# Mutating a minibinder against barnacle mannose-binding protein

The target is mannose-binding protein from Amphibalanus amphitrite.

Target sequence: MLIPDWLALTDGECFLPLVPPFSSMDADEAVQTCHFFGADVTLPEVLSAPSQERVHLLTGGNSAWLGLRRANSSSPWLWQGGRPANYTHWRDGQPYDTNGRDCVAMDRDGYWSNVDCNSYNYFVICYYKLA

Starting binder sequence: SSEREELLERFEELLAELQEALEETYKKVRGKKDRKDRRKAFPRKLSKRDRSAREELMDILVELLEAL

This is the structural model for those sequences.
Amino acid sequence: MLIPDWLALTDGECFLPLVPPFSSMDADEAVQTCHFFGADVTLPEVLSAPSQERVHLLTGGNSAWLGLRRANSSSPWLWQGGRPANYTHWRDGQPYDTNGRDCVAMDRDGYWSNVDCNSYNYFVICYYKLA
Amino acid sequence: SSEREELLERFEELLAELQEALEETYKKVRGKKDRKDRRKAFPRKLSKRDRSAREELMDILVELLEAL
């Protein structure tokens, strides 16, 4: 049975890239876009190397929001489900301890950068995981 | 199985309907530079038709995930 690449299912996880790519949305708008499909549908949670590889594939060589945030530069990074970030794929030297860069994007090469939550240059991929 | 194929086909149909609705909102948001205006244009309410489509989409997604 073939599962379409844009509907990527693994271990109860689904990554759903939006088509056409939605850009010009800040992090909060991106979250609202994913909630359009369901209250438990969020920005991507990247919990493992396989999930990292899948999300990177789905970006198609573009930058995309991840569902990782912190309250401020002194707070831990938490996925939108509340889980702390055990698996990470930070760009060397990141996250920066700079105020106002409290959201995360996957760069075109797959590495993560902490960025301004008010930025709007990132694609939207949505995520669902069975409870 | 043909049942799984039918579910996938229906899922894709519903997804296309919902993405079309989102695209109309995206067109409105794309032209607005003020954050307040963008948030106002972004959909917060679903039509009755879109609510029904979303419910069916998620029911199918859960069924597909449970089968795999």

Every structure and outcome here was computed by a structure prediction model, and none was measured.

## Candidate 1: p.Met58Gln

Met58, in the binder's third helix, rested against the target's Phe37, Val41 and Tyr128. With p.Met58Gln in place, predicted binding stayed about level. Glutamine only grazed target residues Gly38, Ala39, Asp40 and Tyr128, so methionine's close fit seemed dispensable. The starting design remained the running best.

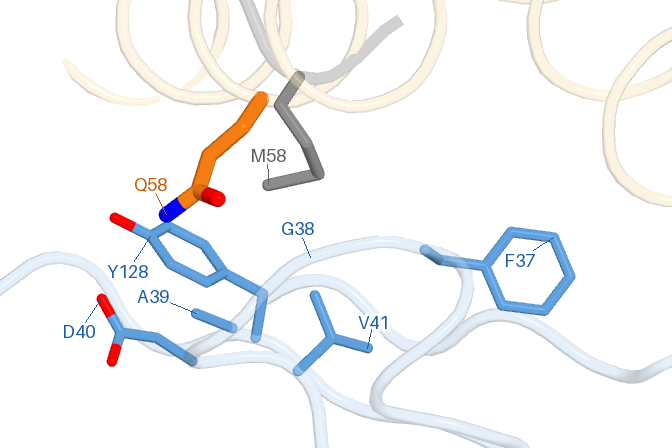
The p.Met58Gln site with target Phe37, Val41 and Tyr128, showing the old side chain in gray, the new one in orange and target residues in blue. Only one of the repeated predictions is pictured each time, with dashes for its possible hydrogen bonds; the text counts only contacts that most of the models share.

## Candidate 2: p.Leu68Gln

Leu68, the binder's C-terminal residue, touched the target's Leu9. The model said p.Leu68Gln strengthened the interface. Glutamine stayed against Leu9, reached Thr10 and hydrogen-bonded to the backbone of Leu9 and Asp11. An amide can pair with a loop's exposed backbone as leucine cannot, which probably explains the gain. Elsewhere, binder Tyr26 gained a hydrogen bond to the backbone of target Ser23. The mutation was carried forward.

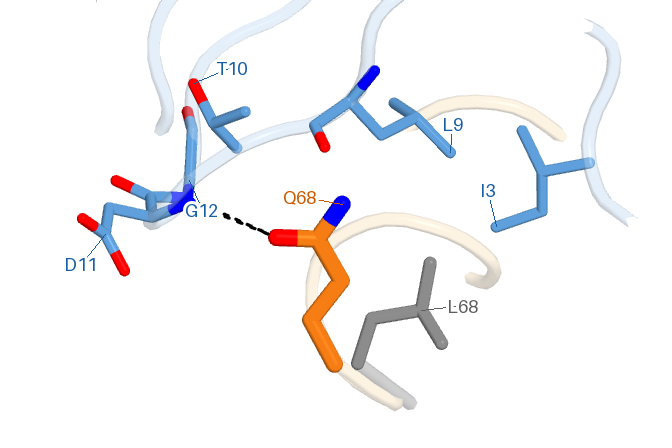
The p.Leu68Gln mutation beside target Leu9, Thr10 and Asp11.

## Candidate 3: p.Val62Glu

Val62, on the binder's third helix, lay against target Tyr128 and Leu130. Given p.Val62Glu, the binder was expected to bind about equally well. Glutamate kept both contacts and hydrogen-bonded to Tyr128, perhaps just offsetting the cost of bringing a charge to the interface. Valine stayed.

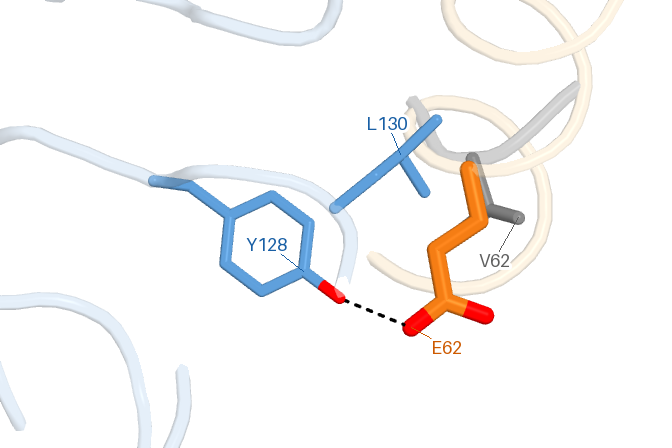
The p.Val62Glu mutation with target Tyr128 and Leu130.

## Candidate 4: p.Leu65Glu

One turn along, binder Leu65 nestled among the target's Leu9, Gly12, Glu13, Cys14, Tyr128 and Leu130. Swapped into the running best, p.Leu65Glu impaired predicted binding. Glutamate held on to Leu130 alone. A carboxylate likely suits this enclosed, largely nonpolar spot poorly, especially with the target's acidic Glu13 nearby. Leucine was retained.

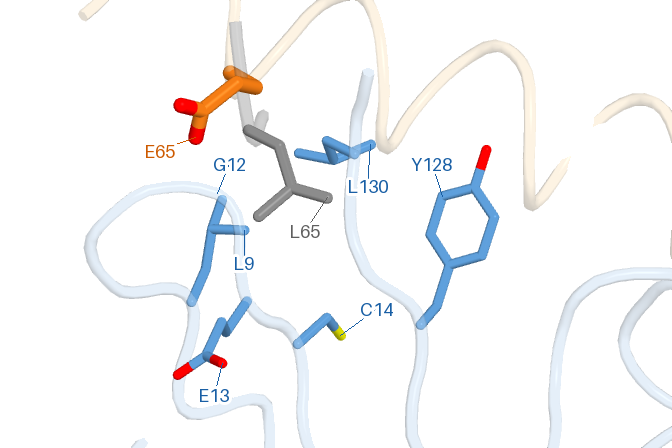
The p.Leu65Glu mutation among target Leu9, Gly12, Glu13, Cys14, Tyr128 and Leu130.

## Candidate 5: p.Leu15Phe

Leu15, in the binder's first helix, contacted target Trp6 and Phe37. After p.Leu15Phe, the modelled binder held the target more tightly than the running best did. The ring kept Phe37 and traded Trp6 for the target's Leu16 and Leu18. Its broader face plausibly covered this hydrophobic patch more fully. This candidate became the running best, carrying both Phe15 and Gln68.

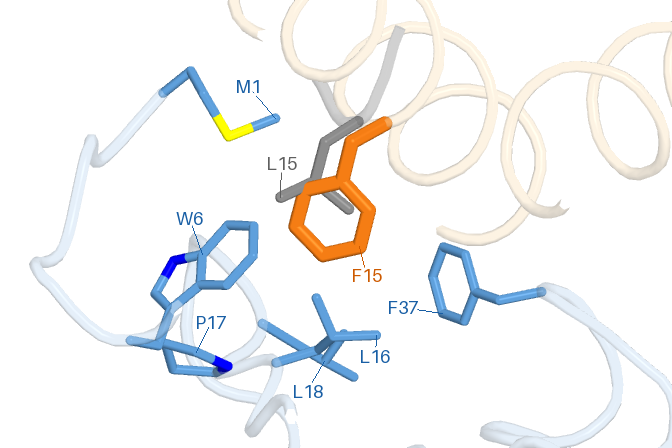
The p.Leu15Phe mutation with target Trp6, Leu16, Leu18 and Phe37.

## Candidate 6: p.Tyr26Trp

Tyr26, further along the binder's first helix, lay against the target loop at Phe22, Ser23 and Met25 and hydrogen-bonded to the Ser23 backbone. With p.Tyr26Trp in place, predicted binding fell. Tryptophan shifted to target Ser24, Met25 and Glu29, giving up Phe22 and the hydrogen bond. The bulkier ring apparently could not reproduce tyrosine's fit, and it was dropped.

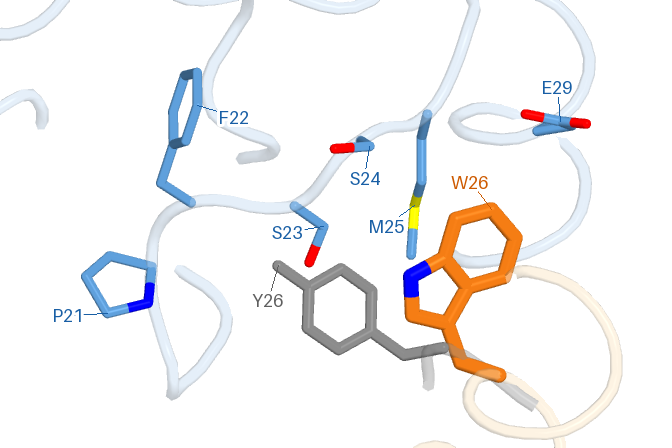
The p.Tyr26Trp mutation near target Phe22, Ser23, Ser24, Met25 and Glu29.

## Candidate 7: p.Leu61Gln

Leu61, in the binder's third helix, sat against the target's strand residues Cys14 and Tyr128. According to the model, p.Leu61Gln greatly weakened the interface. Glutamine hydrogen-bonded to Tyr128 but lost Cys14, while binder Leu18 and Ala21 came away from target Phe36. A new hydrogen bond seemed poor compensation for a lost hydrophobic anchor, and the running best stood.

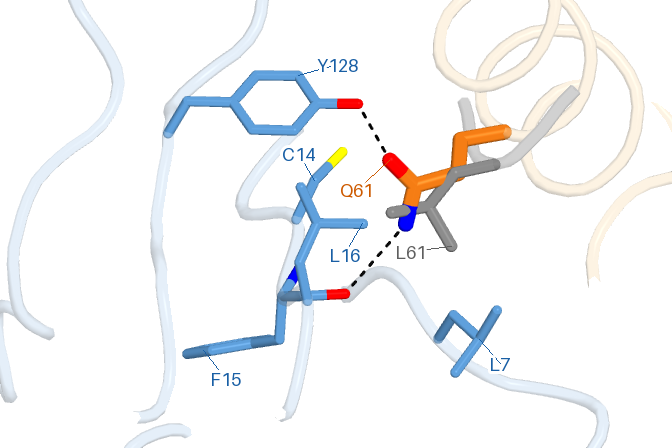
The p.Leu61Gln site with target Cys14 and Tyr128, the old binder overlaid on the new pose.

## Candidate 8: p.Leu61Asn

This candidate replaced the same binder leucine, the partner of target Cys14 and Tyr128, with a shorter amide. If p.Leu61Asn was made, the model predicted, the binder would bind far worse. Asparagine left both partners and touched only target Leu130. It is close to leucine in shape, so both amide results suggest that this position needs nonpolar character. Leu61 stayed.

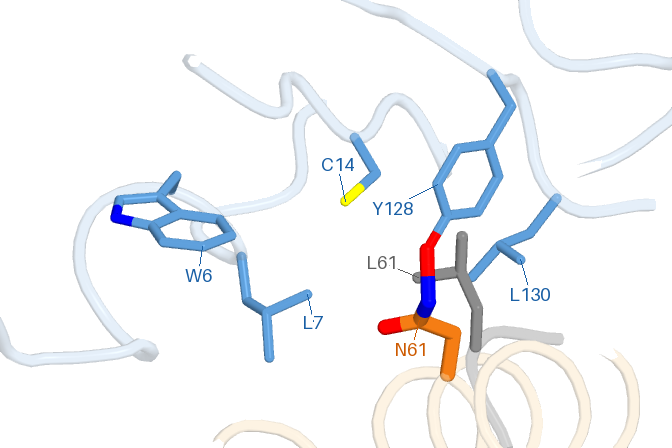
The p.Leu61Asn mutation with target Cys14, Tyr128 and Leu130.

## Candidate 9: p.Leu18Ile

The binder's Leu18, in its first helix, leaned on the target's helical residues Phe36 and Phe37. Introduced into the running best, p.Leu18Ile reduced computed binding. Isoleucine touched the same rings, so its own contacts do not explain the drop. Binder Ala21 did lose target Phe36, hinting that branching nearer the backbone disturbed the local fit. The mutation was discarded.

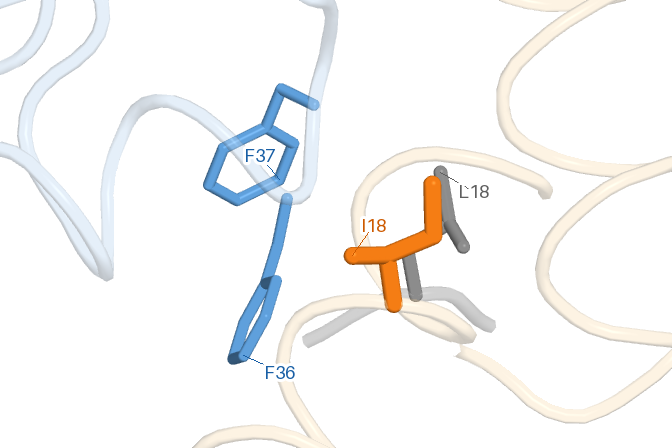
The p.Leu18Ile mutation against target Phe36 and Phe37.

## Candidate 10: p.Tyr26Phe

Binder Tyr26 combined contact with target Phe22, Ser23 and Met25 with its hydrogen bond to the Ser23 backbone. After p.Tyr26Phe, the binder was predicted to hold the target more loosely than the running best did. Phenylalanine touched target Phe22, Met25 and Thr33 but had no hydroxyl to offer Ser23. Tryptophan had lost that bond too, which suggests it mattered. Tyrosine was kept.

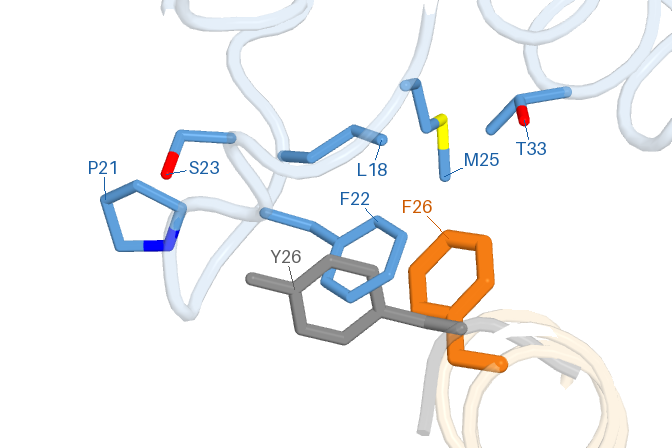
The p.Tyr26Phe mutation with target Phe22, Ser23, Met25 and Thr33.

## Candidate 11: p.Lys33Phe

Lys33, in a binder loop, only brushed the target's Tyr120. With p.Lys33Phe in place, predicted binding fell sharply. Phenylalanine found no consistent partner on the target, and binder Tyr26 moved its backbone hydrogen bond from target Ser23 to Ser24. The contacts do not account for so large a loss, though an exposed hydrophobic ring may have unsettled the loop. Lysine remained.

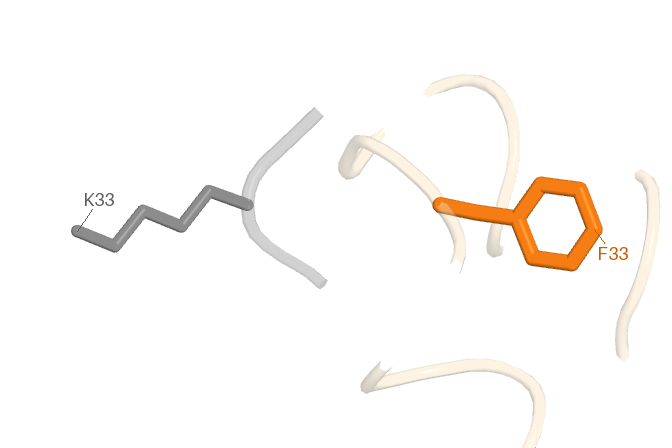
The p.Lys33Phe site, with the old binder overlaid on the new pose and no target residue near enough to draw.

## Candidate 12: p.Arg54Tyr

Arg54, in the binder's third helix, hydrogen-bonded to the backbone of target His35 and lay along Phe37 and Gly38. The model said p.Arg54Tyr severely weakened the interface. It could not place this binder with any confidence, leaving no new contacts to interpret. Arginine's flexible chain and positive tip may suit the carbonyls at the end of the target's helix better than a rigid ring does. The running best was unchanged.

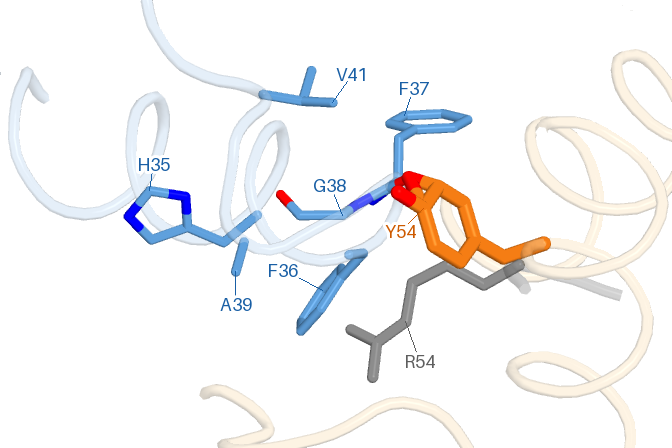
The p.Arg54Tyr site with target His35, Phe37 and Gly38.

## Candidate 13: p.Val29Ile

Val29, in the binder's first helix, made glancing contact with target Ser24, Met25 and Glu29. With p.Val29Ile made, the binder was expected to bind about as well as before. Isoleucine still just skimmed Ser24 and Met25, so an extra carbon at this rim position probably buried little more surface. It was not adopted.

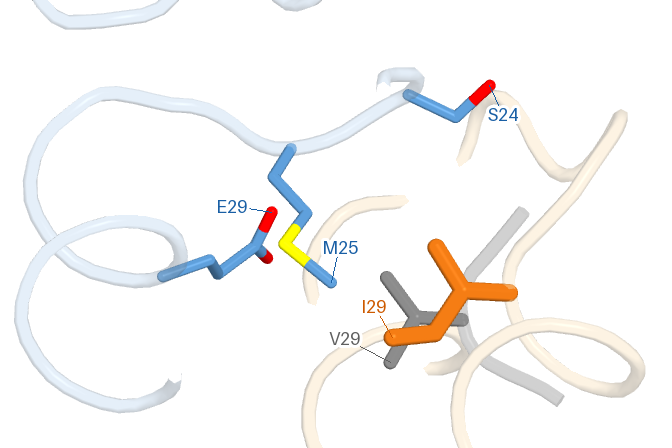
The p.Val29Ile mutation near target Ser24, Met25 and Glu29.

## Candidate 14: p.Phe42Val

Phe42 reached from a binder loop to Glu29 and Gln32 on the target's helix. Swapped into the running best, p.Phe42Val impaired modelled binding. Valine made no lasting contact with the target, and binder Tyr26 lost its hold on target Ser23. The smaller side chain was presumably too short to span the gap, and phenylalanine stayed.

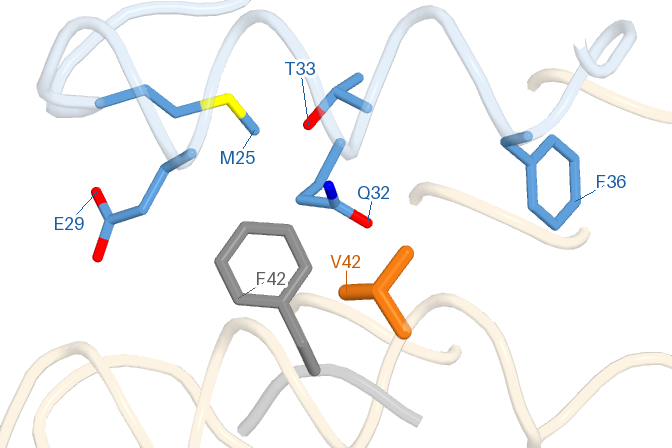
The p.Phe42Val mutation facing target Glu29 and Gln32.

## Candidate 15: p.Leu22Arg

Leu22, in the binder's first helix, was surrounded by the target's Phe22, Thr33, Phe36 and Phe37. After p.Leu22Arg, the binder's predicted grip was far looser than that of the running best. Arginine kept all those neighbors and added target Leu18, but formed no salt bridge or hydrogen bond. Burying an unpaired charge in this aromatic pocket was the likely cost. Leucine was retained.

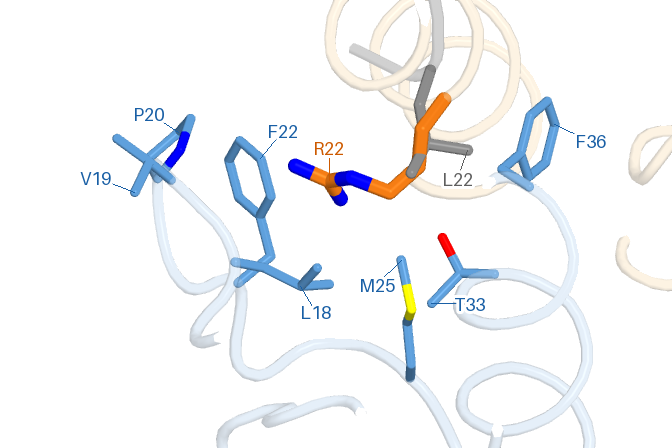
The p.Leu22Arg mutation among target Leu18, Phe22, Thr33 and Phe36.

## Candidate 16: p.Arg35Lys

Arg35, in the binder's second helix, formed a salt bridge with target Asp26 and both touched and hydrogen-bonded to Asn118. With p.Arg35Lys in place, predicted binding rose. Lysine kept only the hydrogen bond to Asn118, while far away binder Arg4 gained a salt bridge with target Asp5. The local contacts do not explain the improvement, although a slimmer side chain may have let the binder settle differently. Lys35 joined the running best.

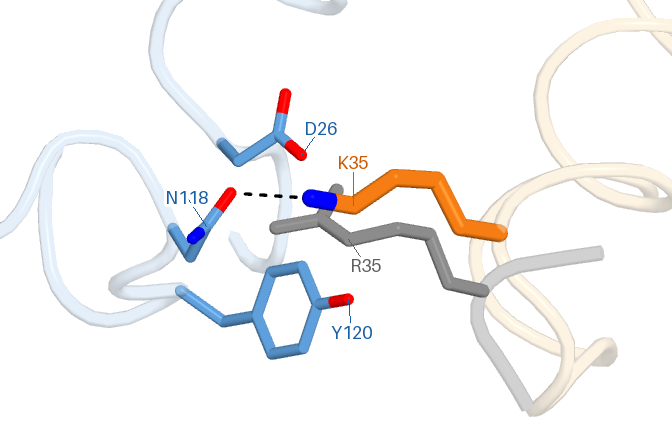
The p.Arg35Lys mutation with target Asp26, Asn118 and Tyr120.

## Candidate 17: p.Tyr26Trp with Lys35 present

In the updated binder, Tyr26 still met target Phe22, Ser23 and Met25 and bonded to the Ser23 backbone. The model said p.Tyr26Trp weakened this interface. This time tryptophan kept all those neighbors and added Ser24, yet the hydrogen bond was missing, as was the salt bridge from binder Arg4 to target Asp5. Every replacement of Tyr26 had lost the Ser23 bond, pointing to the hydroxyl as the useful feature. Tyrosine stayed.

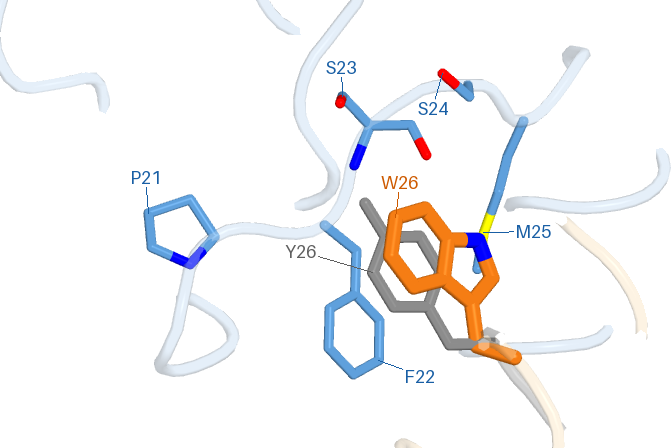
The p.Tyr26Trp mutation with target Phe22, Ser23, Ser24 and Met25.

## Candidate 18: p.Leu18Tyr

Binder Leu18 still bridged the target's Phe36 and Phe37. If p.Leu18Tyr was made, the prediction went, the binder would bind much worse. Tyrosine kept only Phe37, and neighboring binder Leu22 lost target Phe22. Taken with the isoleucine result, this suggests a site fitted to leucine's shape, tolerating neither different branching nor a large polar-tipped ring. The mutation was not kept.

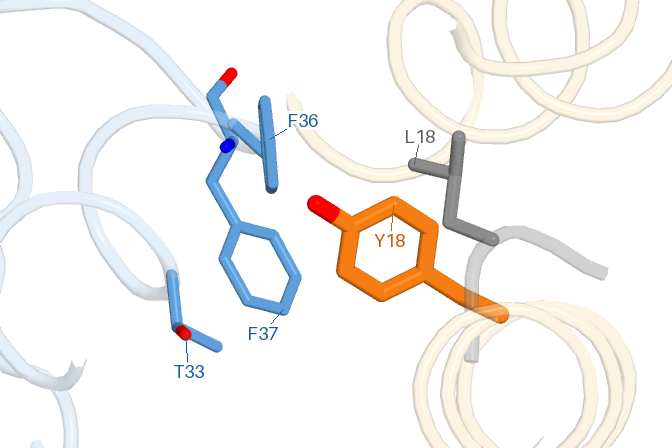
The p.Leu18Tyr mutation with target Thr33, Phe36 and Phe37.

## The resulting design

The best design overall was candidate 16, which combined p.Leu15Phe, p.Arg35Lys and p.Leu68Gln. It was predicted to bind far better than the starting design, with a confidently modelled interface.

Final binder sequence: SSEREELLERFEELFAELQEALEETYKKVRGKKDKKDRRKAFPRKLSKRDRSAREELMDILVELLEAQ

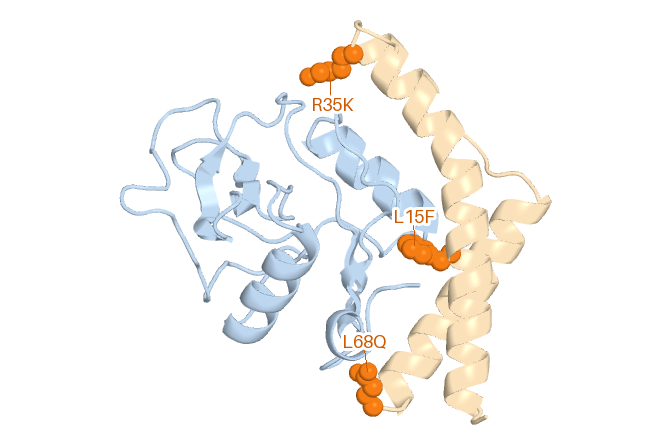
The whole final complex, with the target in pale blue, the binder in pale orange and side chains that differ from the start as orange spheres.

## What this target wants

The predictions favor hydrophobic cover for two target patches. Around target Phe36 and Phe37, they favor phenylalanine at binder position 15 and leucines at 18 and 22. Around target Cys14 and Tyr128, they favor leucines at 61 and 65.

At the edges, the model prefers side chains that hydrogen-bond to the target's backbone: binder Tyr26 to Ser23, Arg54 to His35, and Gln68 to Leu9 and Asp11. It also favors the reach of phenylalanine at binder position 42, and lysine over arginine at 35. Binder Arg38 and Arg39 formed salt bridges within the target's acidic cluster of Asp26, Asp28 and Glu29, though neither was tested by mutation. Binder positions 29, 58 and 62 each tolerated the one substitution tried.

The predictions argue against charges or amides in place of the binder's buried leucines, reshaping Leu18, losing the Tyr26 hydroxyl, shrinking Phe42, or putting aromatic rings at 33 or 54.